Stepwise swaps in an antibody Fv against PRTRC system protein C

The target was PRTRC system protein C from Tenacibaculum sp. MAR_2009_124.

Target sequence: MKIDQIKRNFCFVNGSEKITLDDINPTLSNEDILNHFSNLYPELTTAKIVDLGFVDGENKIEFRTIAGTKG

Starting Fv, numbered sequentially along each chain: VH: QVQLQQSDAELVKPGASVKISCKASGYNSTQRILHWVKQKPEQGLEWIGYIWRLKGRAKYNEKFKGKATLTADKSSSTAYMQLNSLTSEDSAVYFCKMYPLGYWGQGTTLTVSS VL: DIVMTQSQKFMSTSLGNRVSVTCKASQNVKALVAWFQQKPGQSPKTLIYSASIRHSGVPDRFTGSGSGTDFTLTINNVQSEDLAEYFCQQFFNLPFTFGGGTKLEIK

Modelled complex:
């Protein structure tokens, strides 16, 4: 019996939209993934990494902007 | 399976503008970043910029600001690159590329000739 | 801008040999380098991303290695279909620049 590898699912919230981001390299840290995507989504530059645990068969990780979001 | 279908080759005069299209099929990708790349004959590749089709937000290589304008049709899987004030230096093959999955369009050859 | 340098513009080899294509970044790009193969008259095809991860369907005779500033694409047991130009690209920081390319000829 082979042990299944746990897949990561990255996301962030932009306004009312939830944006999913591909795991470009399973061996890169969550920080490296965040830094890469900050090139494409500048709002992630100040984001924190929040591990939401195992959801729908995948490890869900949210890049959450710092609580400097105005109301 | 993702396929990126680009518009046909163009032959245009100096000073004109051209609009090249790139349509994704087999995958709904409005949230995905689409990159544009220039290749001159016998030369390397240059990154032009990207567009986030969902929001229509584009970022450009400084070299192509004012030359290229990237847009997207929110109701379709089609992105566009407009090239302005064409000169012979703009003659090249232009590719769209889906990030991060590594899929490339077939290329659109632009020839700028007097 | 980060400059990606492929110092070898042309390489020649024989079937079955091992060749190494090199790419040097002007600054640390971690492992955020991709390799592309472009056969004559075709669009580029992704071989390797993030320095060492083979894209789906790429034969295991293609390997990528390196981190930081020095990156290598190695082609083991060279086949006739490997006649192509090979490019590296960094995606560490905008603009995402390419190397100048290396043309591989098969004797």
């Amino acid at each position: 019996m082979k042990i299944d590898q746990i897949k990561r699912n990255f996301c962030f919230v932009n306004g009312s939209e939830k944006i999913t981001l591909d795991d470009i390299n399973p061996t890169l840290s969550n920080e490296d993934i965040l830094n890469h995507f900050s090139n494409l989504y500048p709002e992630l530059t100040t984001a924190k990494i929040v591990d939401l645990g195992f959801v729908d068969g995948e490890n869900k990780i949210e890049f959450r902007t710092i609580a400097g979001t105005k109301g | 399976q993702v396929q990126l279908q680009q518009s046909d080759a163009e032959l245009v005069k100096p000073g004109a503008s051209v609009k090249i299209s790139c349509k994704a099929s087999g995958y709904n990708s409005t949230q995905r970043i689409l990159h544009w790349v220039k290749q001159k004959p016998e030369q390397g590749l240059e990154w032009i910029g990207y567009i986030w089709r969902l929001k229509g937000r584009a970022k450009y290589n400084e070299k192509f600001k004012g030359k290229a304008t990237l847009t997207a049709d929110k109701s379709s899987s089609t992105a566009y690159m407009q090239l302005n004030s064409l000169t012979s230096e703009d003659s090249a093959v232009y590719f769209c590329k889906m990030y991060p999955l590594g899929y490339w369009g077939q290329g659109t050859t632009l020839t700028v000739s007097s | 801008d980060i400059v990606m340098t492929q110092s070898q513009k042309f390489m020649s080899t024989s079937l079955g040999n091992r060749v190494s294509v090199t790419c040097k970044a002007s600054q640390n790009v971690k492992a955020l380098v991709a390799w592309f193969q472009q056969k004559p008259g075709q669009s580029p095809k992704t071989l390797i991303y993030s320095a060492s991860i083979r894209h789906s369907g790429v034969p295991d005779r293609f390997t990528g290695s390196g981190s930081g500033t020095d990156f290598t694409l190695t082609i083991n047991n060279v086949q006739s279909e490997d006649l192509a130009e090979y490019f590296c690209q960094q995606f560490f920081n905008l603009p995402f620049t390419f190397g100048g390319g290396t043309k591989l000829e098969i004797k």

All structures here were predicted, and every verdict on binding was computed from them rather than measured.

The first mutant carried VH Y99S, replacing a CDR-H3 tyrosine that hydrogen-bonded to target His36 and lay against His36, Phe37 and Leu40. Predicted recognition of the target was poorer than in the template, meaning the best design so far, here the starting Fv. Serine only grazed target Leu40, and was probably too short to deliver its hydroxyl to His36 or fill the space the ring had left.

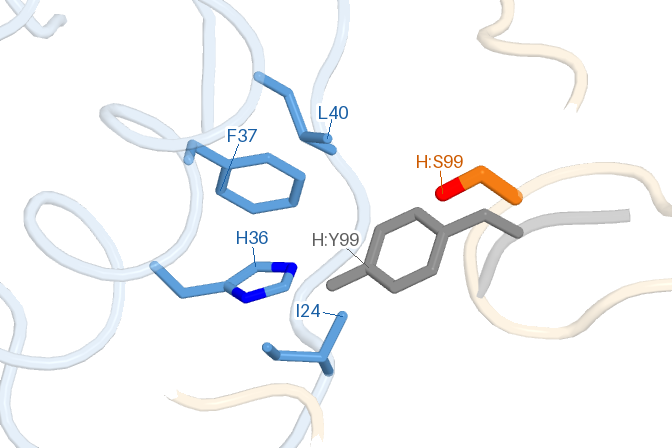
VH Y99S, with the old side chain gray, the new one orange, and target Ile24, His36, Phe37 and Leu40 blue. Only one of the repeated predictions is pictured each time, with dashes for its possible hydrogen bonds; the text follows the consensus of the predictions, so the two can differ.

VL F96S changed a CDR-L3 phenylalanine that rested on target Asn39 and Leu40. Once this swap was introduced, the modelled interaction weakened. Serine made no lasting contact with the target, which suggested that the ring had supplied useful nonpolar cover for Leu40.

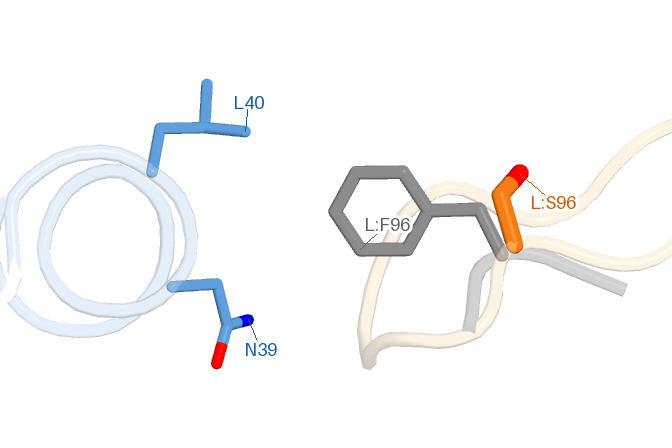
VL F96S beside target Asn39 and Leu40.

In the same loop, VL F92T altered a residue whose backbone hydrogen-bonded to target Asn39. Engineered into the template, it loosened predicted binding. Threonine kept that bond, so the contacts did not explain the loss.

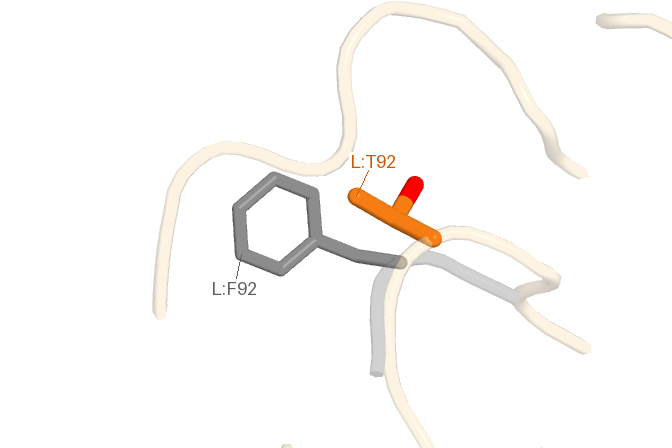
VL F92T, with no target residue near enough to be drawn.

VH W52I replaced a CDR-H2 tryptophan that lay across target Asn14, Ile19 and Tyr41. In terms of predicted binding, this mutant was severely impaired. The Fv could no longer be placed reliably on the target, so no new contacts could be read. A compact isoleucine presumably could not span the surface that the broad indole ring had covered.

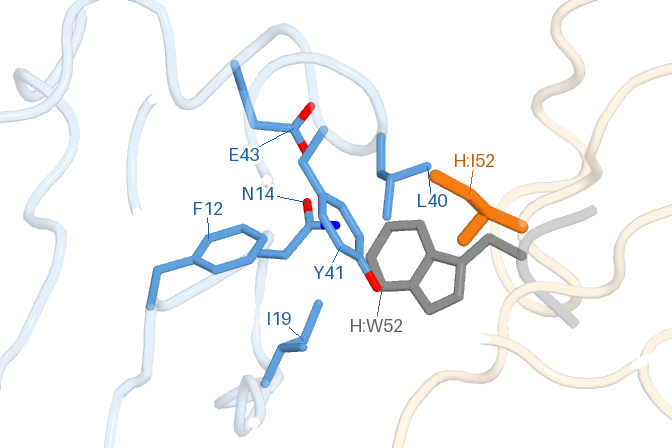
VH W52I among target Phe12, Asn14, Ile19, Leu40, Tyr41 and Glu43.

VL F91I exchanged a CDR-L3 phenylalanine that pressed against target His36 and hydrogen-bonded to it through the backbone. The swap rendered the Fv a more potent binder in the prediction, and this mutant became the template. Isoleucine kept both interactions, while VL Ser50 gained a hydrogen bond to target Asn25. A smaller hydrophobic side chain may have let the neighbouring loops settle more closely on the target.

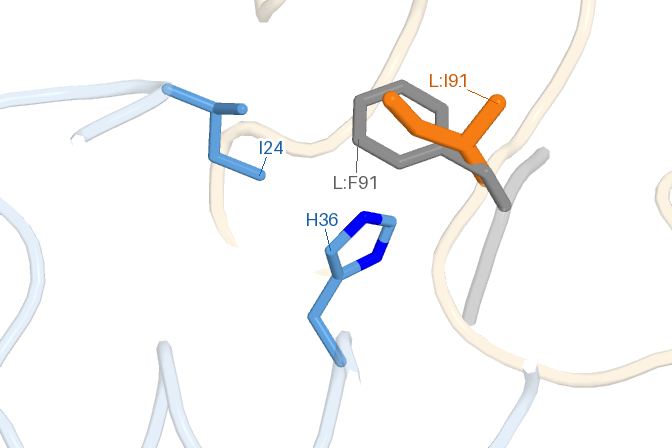
VL F91I with target Ile24 and His36.

VL S50N changed that CDR-L2 serine, which sat against target Asn25 and bonded to it through both backbone and side chain. Edited this way, the Fv was expected to bind far less strongly. Asparagine kept the backbone bond and touched target Ile24 and Asn25, but its side chain bonded to the Ile24 backbone instead, and VL Leu32 came away from target His36. The longer amide seemed to fit poorly where a small hydroxyl had sufficed.

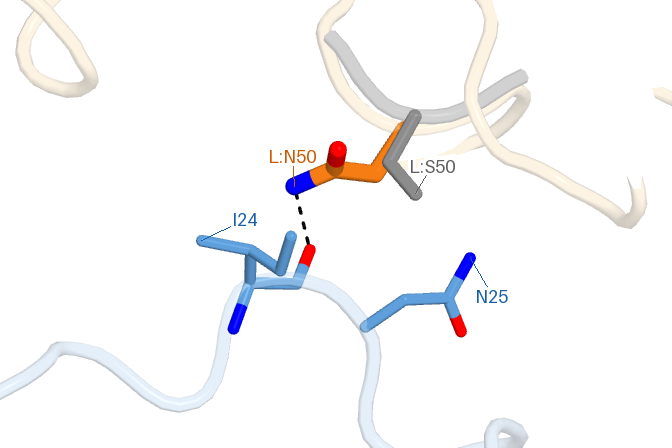
VL S50N next to target Ile24 and Asn25.

VH Y99L returned to the CDR-H3 tyrosine, which in this template bonded to target His36 and touched His36 and Leu40. In this mutant, computed recognition of the target was much poorer. Leucine found no stable contact, and VL Leu32 lost target His36. VL Ser50 traded its side-chain bond to target Asn25 for one to the Ile24 backbone, although the VL Ala31 backbone picked up Asn25. With both serine and leucine falling short, the position appeared to need the reach of a ring tipped with a hydroxyl.

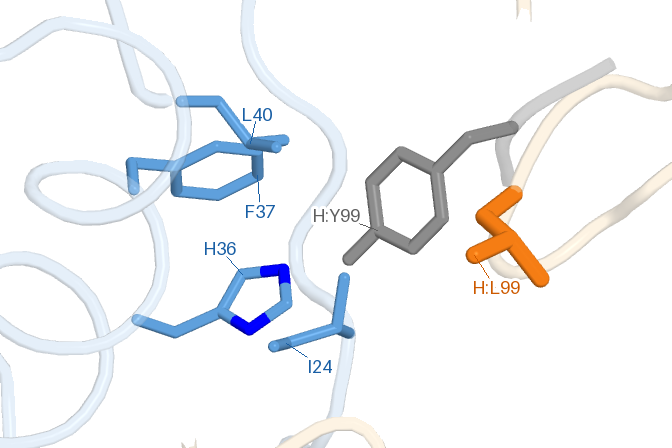
VH Y99L with target Ile24, His36, Phe37 and Leu40.

VH W52I was then made in the template carrying VL F91I, where the tryptophan still covered target Asn14, Ile19 and Tyr41. Once it was introduced, the predicted interaction weakened sharply. Again no trustworthy arrangement of the complex emerged, so the gain in VL apparently could not make up for losing the indole.

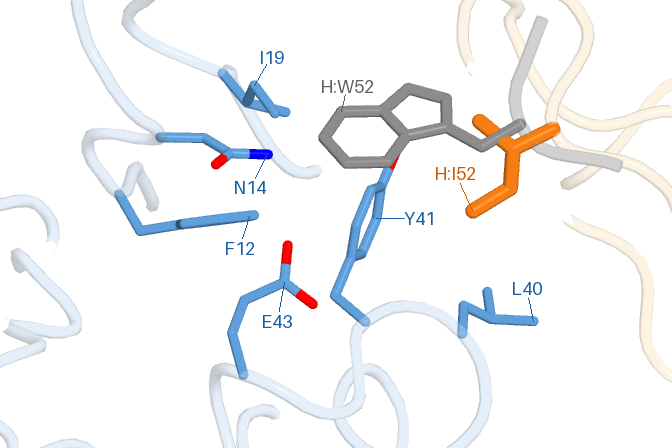
VH W52I near target Phe12, Asn14, Ile19, Leu40, Tyr41 and Glu43.

VH Y50F removed the hydroxyl from a CDR-H2 tyrosine that bonded to the backbone of target Asn39 and Leu40 and leaned on Leu40. Built into the template, the swap roughly preserved modelled binding, and it was not carried forward. Phenylalanine stayed on target Leu40, and VH Arg57 gained contact with target Pro42. The lost hydrogen bonds may have been worth little overall, since polar groups must give up water to form them.

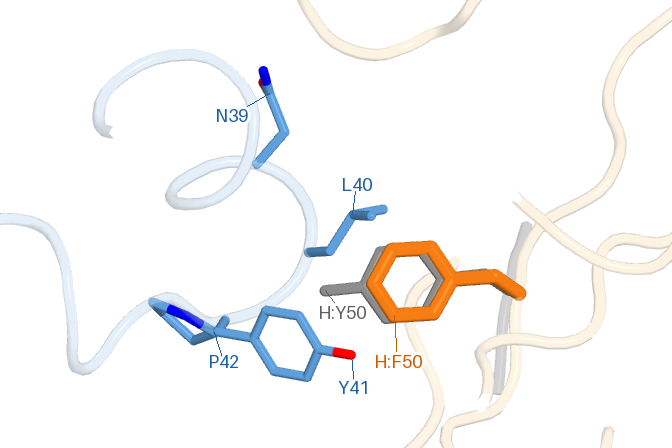
VH Y50F alongside target Asn39, Leu40, Tyr41 and Pro42.

VL F96L put leucine in place of the ring that rested on target Asn39 and Leu40. Binding-wise, the mutant was predicted to be greatly impaired. Like serine before it, leucine held no steady contact. VL Leu94 lost its backbone bond to target Asn39 and VL Ser50 switched from target Asn25 to the Ile24 backbone, though VH Tyr99 gained target Phe37. Hydrophobic character alone seemed insufficient without the length and flat face of phenylalanine.

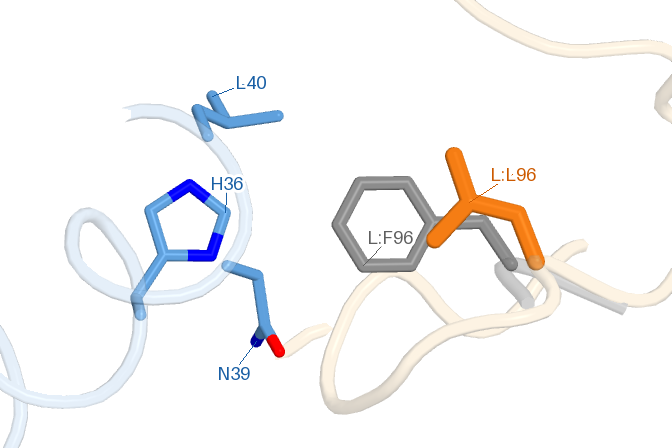
VL F96L with target His36, Asn39 and Leu40.

VL A31G took the methyl group from a CDR-L1 alanine that only brushed target Asn25 and Leu28. By the prediction, this left the Fv far less potent at binding than the template. Glycine still skimmed target Asn25, but VL Ser50 lost its hydrogen bonds to that residue and turned to the Ile24 backbone, and VL Lys30 no longer packed against target Asp32. Glycine gives a backbone extra freedom, so it may have unsettled a loop that positioned its neighbours.

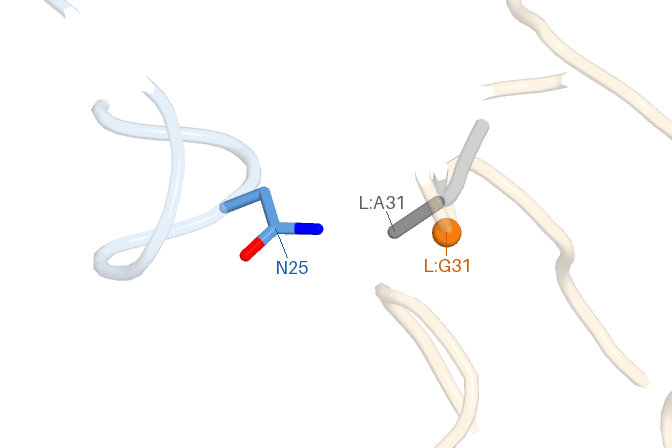
VL A31G beside target Asn25.

VH K55R exchanged a CDR-H2 lysine that hydrogen-bonded to target Asn14. With this swap the Fv was expected to bind more strongly, and it joined VL F91I in the template. Arginine bonded to both the side chain and the backbone of target Asn14. Elsewhere, VH Tyr99 gained target Phe37 and VL Leu32 lost target Ile24. Since the charge was unchanged, the benefit probably came from the guanidinium group, which can donate hydrogen bonds in several directions.

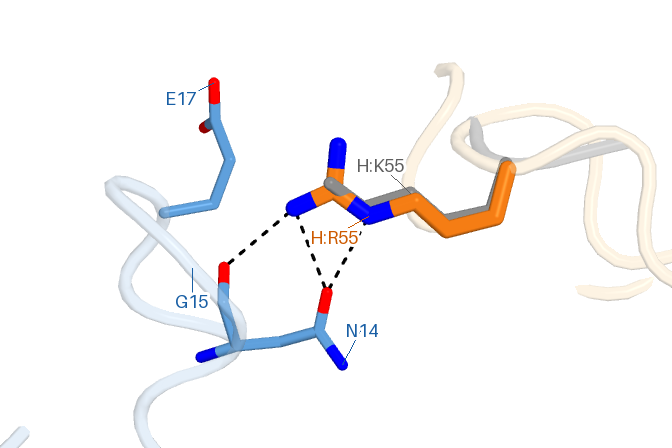
VH K55R with target Asn14, Gly15 and Glu17.

VL Y49I altered a framework tyrosine, just before CDR-L2, that lay against target Ile24. Predicted recognition of the target improved over the template, and this swap was kept too. Isoleucine hardly reached target Ile24, but VL Ile53 now met target Pro26. Trimming the bulky ring may have let CDR-L2 sit better against this target loop.

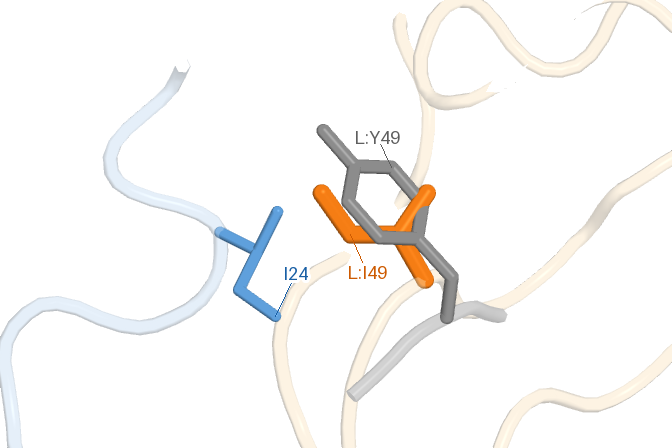
VL Y49I near target Ile24.

VL S52N changed a CDR-L2 serine that had no persistent contact with the target. After the swap, the computed interaction remained about as it was, and the template kept its serine. Asparagine formed a hydrogen bond to target Asn25, while VH Pro100 lost contact with target Ile24. The changes may have cancelled, or the new bond may simply have replaced one to water.

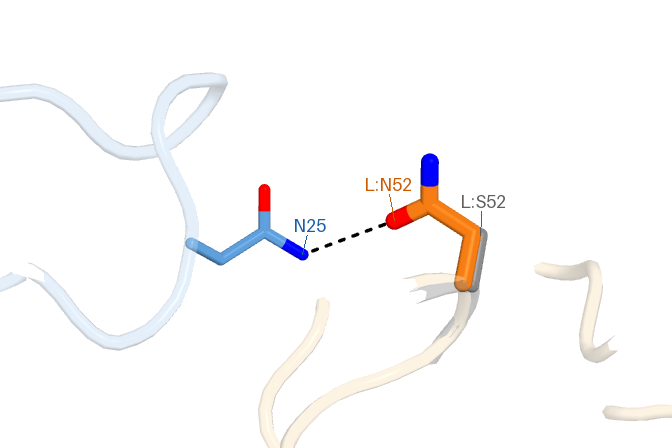
VL S52N with target Asn25.

VL I91T replaced the isoleucine acquired earlier, which touched target His36 and bonded to it through the backbone. Engineered into the template, the swap loosened modelled binding. Threonine retained the bond but not the packing. VL Ser50 again shifted from target Asn25 to the Ile24 backbone, and VL Ile53 lost target Pro26. Since isoleucine outdid both phenylalanine and threonine, the site seemed to suit a nonpolar side chain of middling size.

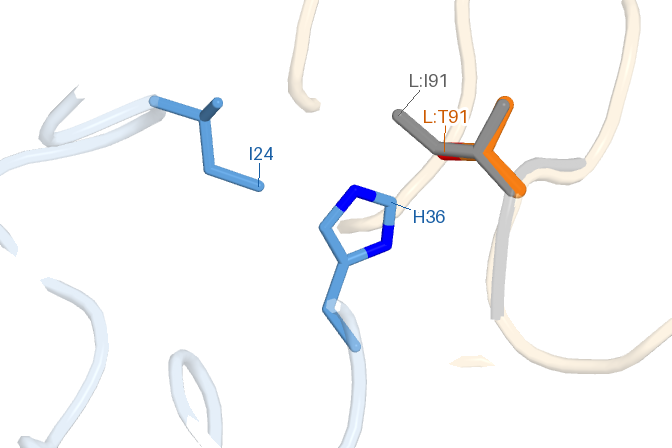
VL I91T beside target Ile24 and His36.

VL L94H exchanged a CDR-L3 leucine that lay on target Asn39 and made a backbone hydrogen bond to it. As for predicted binding, the mutant was impaired. Histidine kept the bond but lost the packing. VH Tyr50 gained contact with target Asn39, while VH Gln31 lost a backbone bond to target Tyr41. The flat, more polar imidazole probably fitted this spot less well than leucine.

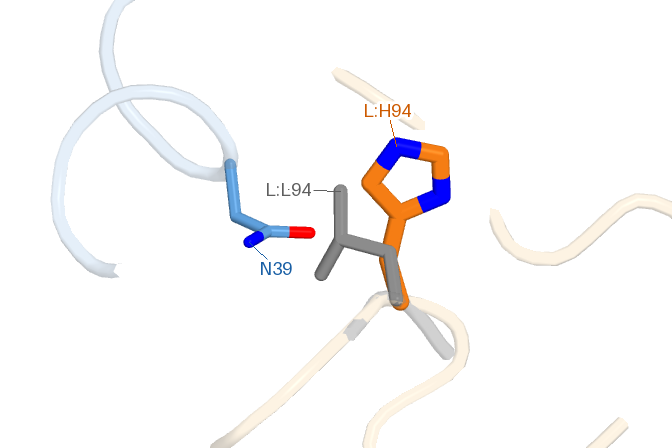
VL L94H next to target Asn39.

The best design overall combined VH K55R with VL Y49I and VL F91I. Its interface was modelled with confidence, and it was predicted to bind far better than the starting Fv.

Final sequence: VH: QVQLQQSDAELVKPGASVKISCKASGYNSTQRILHWVKQKPEQGLEWIGYIWRLRGRAKYNEKFKGKATLTADKSSSTAYMQLNSLTSEDSAVYFCKMYPLGYWGQGTTLTVSS VL: DIVMTQSQKFMSTSLGNRVSVTCKASQNVKALVAWFQQKPGQSPKTLIISASIRHSGVPDRFTGSGSGTDFTLTINNVQSEDLAEYFCQQIFNLPFTFGGGTKLEIK

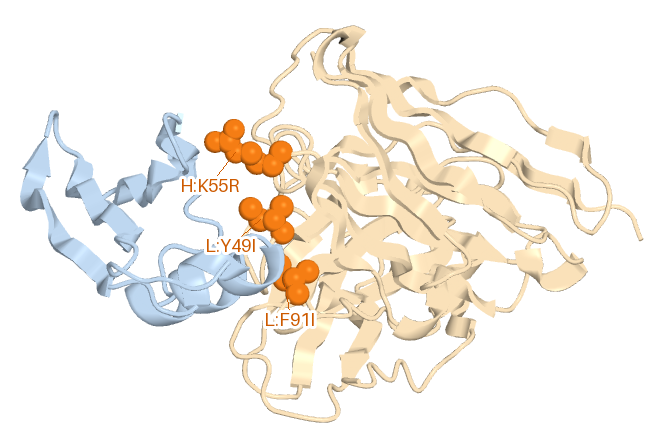
The whole final complex, with the target pale blue, the Fv pale orange, and the side chains from VH K55R, VL Y49I and VL F91I as orange spheres.

Taken together, the predictions favored a binder that covered the target's helical His36, Asn39 and Leu40 with aromatic and nonpolar side chains. That meant tyrosine at VH 99, phenylalanine at VL 96, isoleucine at VL 91, leucine at VL 94, and either tyrosine or phenylalanine at VH 50, supported by hydrogen bonds from the CDR-L3 backbone. Around target Asn14, Ile19 and Tyr41, they favored tryptophan at VH 52, with arginine at VH 55 to bond to Asn14. Salt bridges from VH Arg32, VH Arg57 and VL Lys30 to target Asp22, Glu43 and Asp32, respectively, were present at both start and finish, but no swap tested them.

At the target loop from Ile24 to Pro26, the predictions preferred modest side chains: isoleucine at VL 49, alanine at VL 31 and serine at VL 50, its hydroxyl directed at target Asn25. Every mutant that redirected the bond from VL 50 to the target Ile24 backbone fared worse, although that shift may have been a symptom of poor fit rather than its cause. The swaps to avoid, by these predictions, were those that removed the rings at VH 52, VH 99, VL 92 or VL 96, made VL 91 or VL 94 polar, lengthened VL Ser50 to asparagine, or put glycine at VL 31.